Side-chain swaps in a nanobody against pyridoxamine 5'-phosphate oxidase

The target is a Pseudonocardia pyridoxamine 5'-phosphate oxidase, or possibly one domain of it: MSTPTPYLADIDAVDCRALLATGHVGRIVFTRRALPESRPVGYAWDRGRIVFAVDDAAVARAIVGNAVAAFETDGFDEASARAWTVLAVGETFALAPAEALRLRPRLHGPWTGGPSATALALRPARLTGLHARHG

The starting binder is a 119-residue nanobody: EVQLVESGGGVVQPGGSLRLSCAASGSGFTINSNYWYRQAAGIERELIATIVLENFKKYVDSVKGRFTISRDNSENTMYLQMNSLRAEDTGLYYCAAKIRQSGVKREYWGQGTLVTVSS

A model of the two together, with the target as the first chain:
């Protein structure tokens, strides 16, 4: 019996969106004080936007102050030794209070911030993804 | 020309089950990815279940644990098994697939099948 050949392949935009729509945790990547920063966030996919919240007001301001920011999420399946990642790059903005109230309950897990966390969104302008299989 | 044909929609009581089918007509092709979308009245169509990256099955939270997506490559048919149905599952269900034929990959959509959950 032969084992599968290892490979690395691009994931198209439709499948990138499907992976984003079915996930819960990722990393927001941005620049503050001329240095790259990455923070874990719980997120929800809503109306083509990645919605998340952060506790630190200075971090929130930095994220929306960037011309663009990035969001990355990934997964690993131990049984098949396969992994994938999706990177979304786009504009960030704060959610209006009514939107924040509607969407906050959809954030799950430990990276969702406290009750006073600032609700933000990233609207992807560019989606890229990679799928890897380890033989 | 490949066409997707959905079937299996209907009326069912809360707590009941339905199995939707989506058959790809024709031959000489490979199904790469499969999608089920749901559209309730007045709401945008939303992805609910998918098979991506060959065989990764993924679900949105509202159906996880209740719905199962699957595919039978020998019959070129994908399925959505819907269990423990609720009133909020009522809507028009669309299948979609990315299909490779003669080296060309295209996205295809079905016409939709109506599911009504009511007592």

The site on the target combines helical residues (V14, D15, A18, L19, A21, T22), strand residues (D77, R82, W84, H131, R133) and loop residues (I11, D12, H24, R47, H108). Numbering runs sequentially along each chain and follows no antibody scheme. Each round makes one swap in the parent, the best design so far. All structures and changes in binding are computed predictions, and none has been measured.

1. V52Y enlarges a CDR2 valine that rests against target D15 and L19. The predicted effect on binding is strongly negative. The variant cannot be placed reliably on the target, but a plausible reading is that an aromatic ring does not fit so close to the helix.

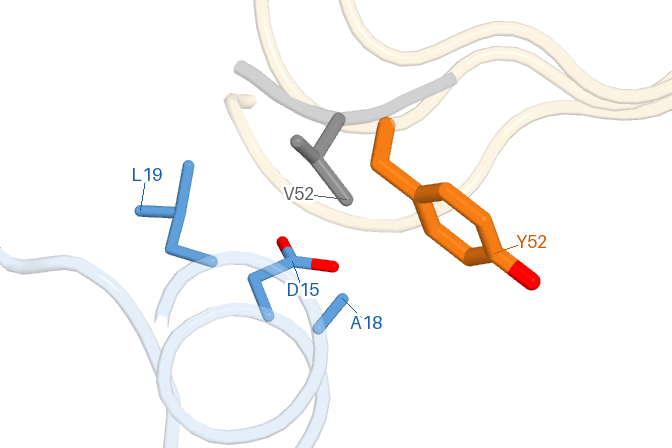
V52Y beside target D15, A18 and L19, with the old side chain gray, the new one orange and target residues blue. The close-ups each come from a single predicted structure, whose polar contacts are dashed; the discussion ignores those that don't recur across predictions.

2. F56L replaces a CDR2 phenylalanine lying against target D77, R82 and W84. Per the calculations, the swap appears to boost binding greatly, and the variant becomes the parent. L56 keeps only the D77 contact, while binder E54 now also presses against target R82. The smaller side chain may let this charged pair settle together more closely.

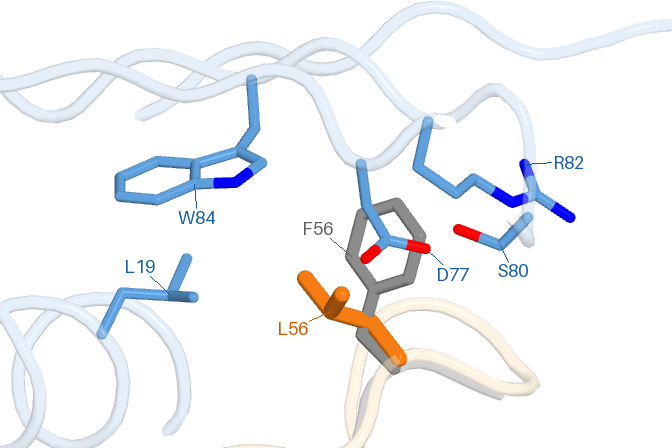
F56L with target L19, D77, S80, R82 and W84.

3. L53T alters a CDR2 leucine that nestles against target I11, W84 and H131 and hydrogen-bonds to R82 through its backbone. Set against the parent, the variant is predicted to bind far more weakly. T53 retains I11 and H131 but loses W84 and the hydrogen bond. Binder L56 picks up W84, which apparently cannot make up for threonine's shorter reach and greater polarity.

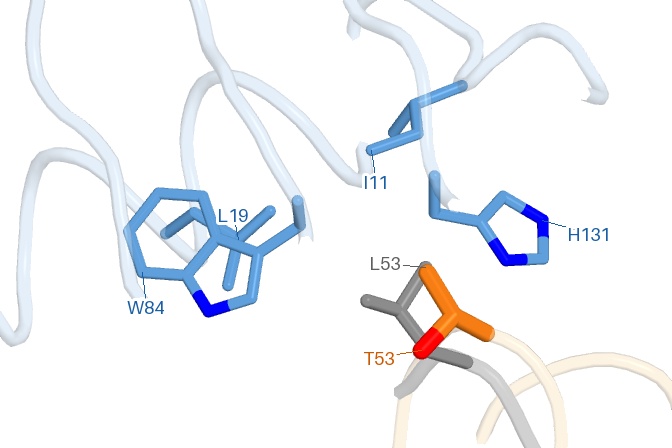
L53T with target I11, L19, W84 and H131.

4. Y35R changes a CDR1 tyrosine that touches target V14 and hydrogen-bonds to D15. Swap in arginine and the nanobody ends up a weaker binder in the model. The V14 contact survives and binder T50 meets target A18, but R35 forms no salt bridge with D15 despite its opposite charge. The lost hydrogen bond is the likely cost.

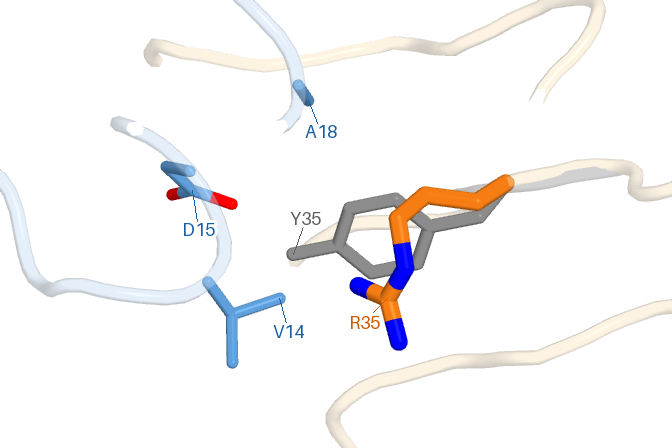
Y35R with target V14, D15 and A18.

5. N55L replaces a CDR2 asparagine that hydrogen-bonds to target R82 in the starting design but only grazes S80 and R82 in the parent. Modeling suggests that the binder loses much of its affinity. No dependable bound structure emerges, and such light contacts do not explain the loss. Asparagine may support a loop shape that leucine disfavors.

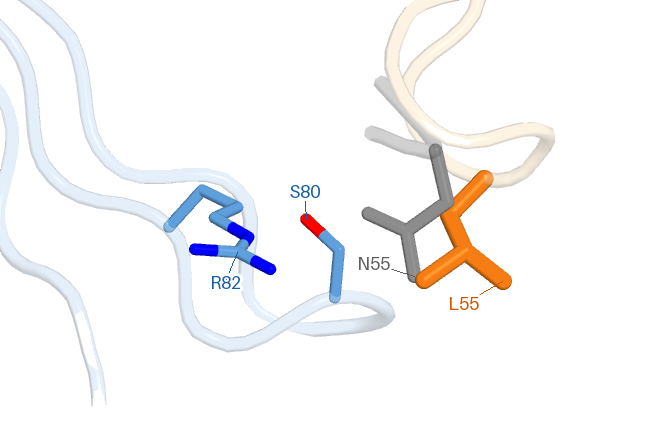
N55L laid onto the parent's pose, with target S80 and R82.

6. Y35L puts an aliphatic side chain where the CDR1 tyrosine meets target V14 and D15. The swap is predicted to compromise affinity. L35 merely brushes target V14 and A18, the hydrogen bond is gone, and binder E54 loses its close fit against target R82. Hydrophobicity alone seems a poor substitute for tyrosine's length and hydroxyl.

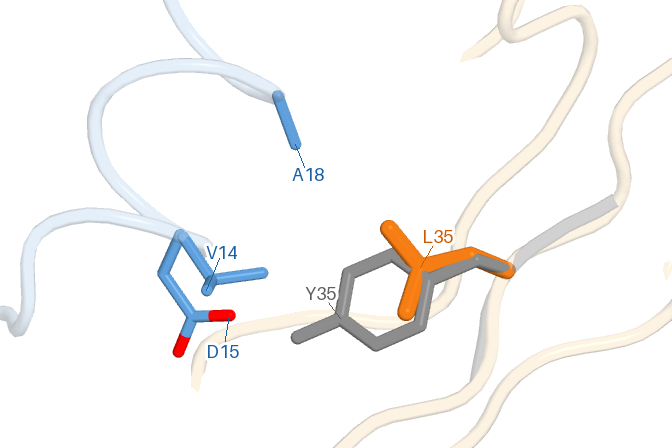
Y35L with target V14, D15 and A18.

7. V52T exchanges a methyl for a hydroxyl on the CDR2 valine that contacts target D15 and L19. The computed effect on binding is sharply negative. The model settles on no trustworthy complex. Because threonine nearly matches valine in shape, the position probably requires nonpolar character as well as suitable size.

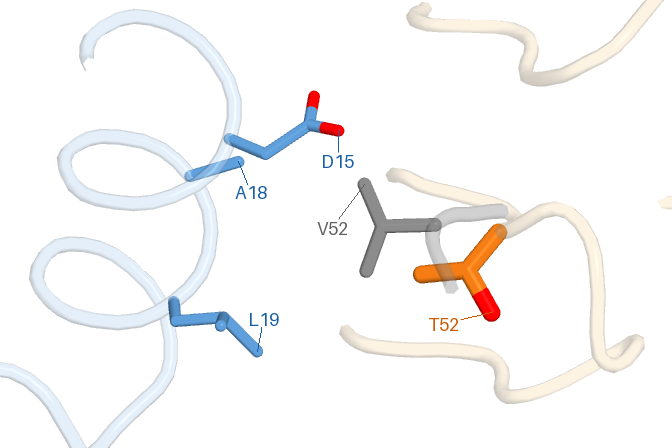
V52T laid onto the parent's pose, with target D15, A18 and L19.

8. S102R replaces a CDR3 serine that has no lasting contact with the target. Per the calculations, it appears to boost binding, and it joins F56L in the parent. R102 makes no persistent contact either, so contacts leave the gain unexplained. Longer-range attraction to acidic target residues such as D12 and D15 is one possibility.

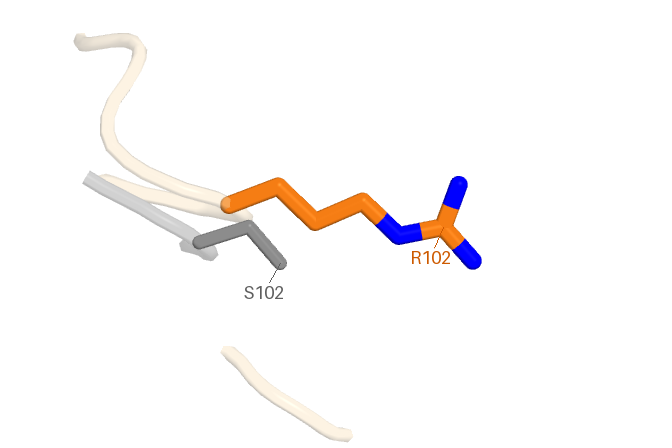
S102R, with no target residue near enough to draw.

9. Y59S removes the ring of a CDR2 tyrosine that only skims target T22. Variant and parent are expected to bind about equally, so the parent stays. S59 is just as marginal a neighbor of T22, suggesting that the ring contributes little.

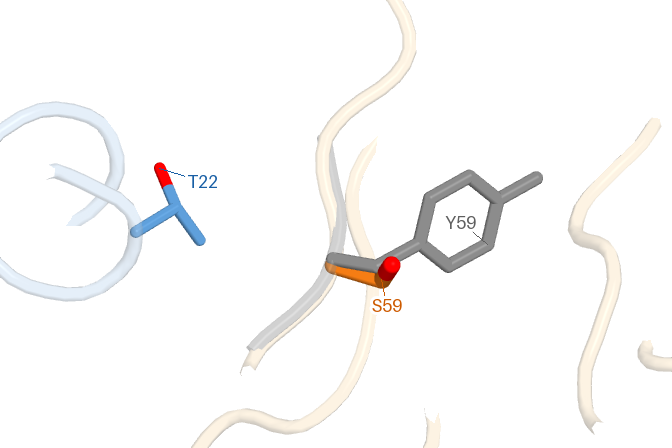
Y59S with target T22.

10. Y59F takes only the hydroxyl from the same tyrosine beside target T22. Swap in phenylalanine and the nanobody is predicted to bind much like the parent, which is retained. The faint contact persists, and the hydroxyl also looks dispensable.

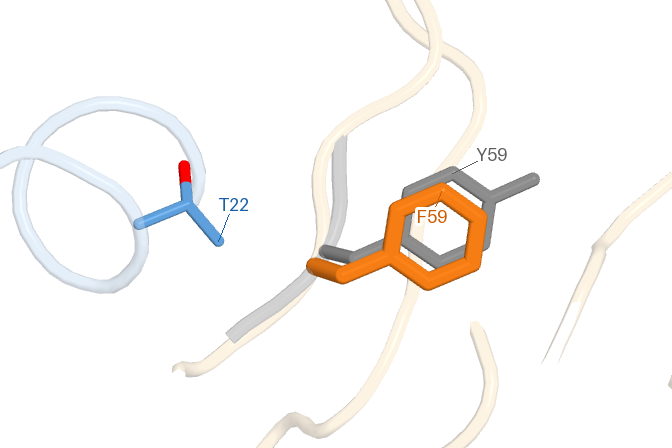
Y59F with target T22.

11. L53D puts a negative charge in place of the CDR2 leucine that contacts target I11, W84, H131 and, by its backbone, R82. Modeling suggests a large loss of affinity. D53 keeps H131 and the backbone bond, lies against R82 and forms salt bridges with R82 and R133, but gives up I11 and W84. Binder E54 meanwhile loses both its packing and its salt bridge with target R82. The new charge seems to compete with its neighbor while sacrificing hydrophobic contact.

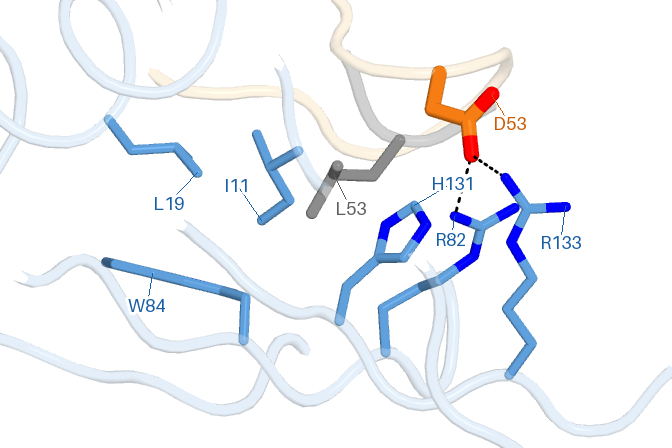
L53D with target I11, L19, R82, W84, H131 and R133.

12. Y35N substitutes a small amide for the CDR1 tyrosine that engages target V14 and D15. In the model, the swap severely compromises affinity. N35 scarcely reaches target V14 and A18. Binder T50 gains contact with A18, while binder E54 fits less closely against target R82. Although asparagine can form hydrogen bonds, it is probably too short to supply this one to D15.

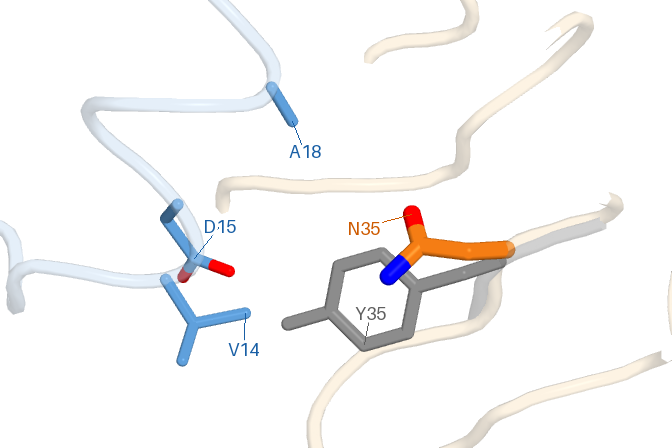
Y35N with target V14, D15 and A18.

13. V52R brings a long, positive side chain to the CDR2 position against target D15 and L19. The predicted effect on binding is strongly negative. No reliable binding arrangement is found, and crowding presumably outweighs any attraction to D15.

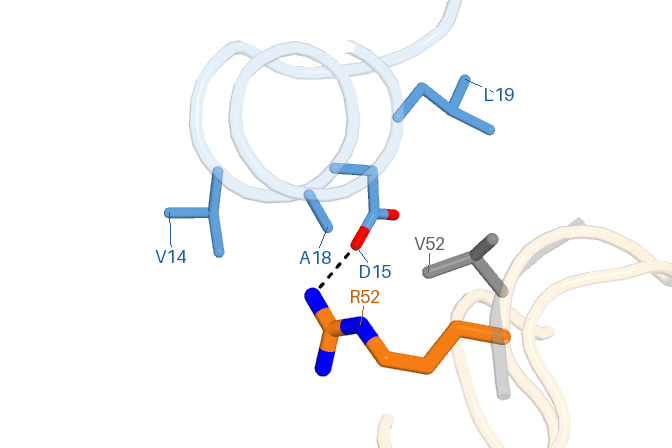
V52R with target V14, D15, A18 and L19.

14. E107S shortens a CDR3 glutamate that leans on target V14. Per the calculations, the swap appears roughly neutral, and it is not carried forward. S107 has no stable target contact, which suggests that the glutamate's touch on V14 is worth little.

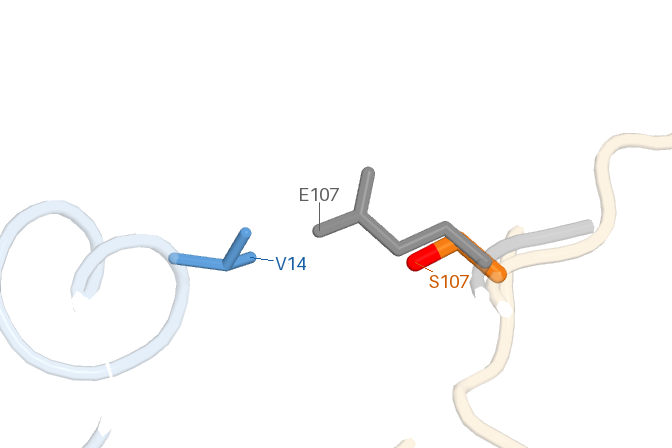
E107S with target V14.

15. S33T adds a methyl to a CDR1 serine that hydrogen-bonds to target D15. Compared with the parent, the variant is predicted to bind more weakly. T33 only grazes D15, and binder E54 loses its packing against target R82. The added branch may turn the hydroxyl away from its partner.

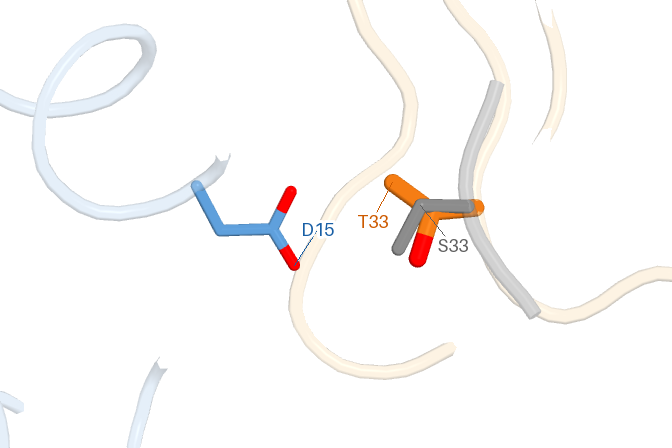
S33T with target D15.

The best design overall carries F56L and S102R. It is predicted to bind far better than the start, with a confidently modeled interface. Its sequence is: EVQLVESGGGVVQPGGSLRLSCAASGSGFTINSNYWYRQAAGIERELIATIVLENLKKYVDSVKGRFTISRDNSENTMYLQMNSLRAEDTGLYYCAAKIRQRGVKREYWGQGTLVTVSS

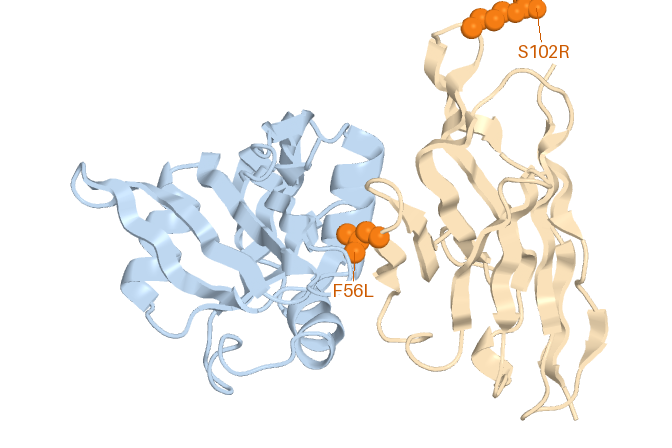
The final complex, with the target pale blue, the binder pale orange and the side chains changed by F56L and S102R as orange spheres.

The predictions favor a binder that meets this target mainly through CDR2, supported by CDR1. In CDR2, they favor a compact, nonpolar valine at 52 against the helix, a leucine at 53 reaching target I11 and W84, asparagine at 55, and leucine over phenylalanine at 56. In CDR1, they favor S33 and Y35, both placed to hydrogen-bond to target D15. Arginine is preferred to serine at binder position 102 for reasons the contacts do not reveal, while positions 59 and 107 tolerate the swaps tried.

The modeled interface also includes salt bridges from binder E54 to target R82 and R133, and from binder K98 to target D12 and D15. Binder L47, K58 and D61 meet target A18, T22 and H24, respectively. No round tests these positions directly.

On the binder, the predictions argue against bulk or polarity at 52, short polar or acidic residues at 53, leucine at 55, and swaps at 33 or 35 that forfeit a hydrogen bond to target D15. Placing an opposite charge near a charged target residue is not favored where it displaces a side chain that already fits.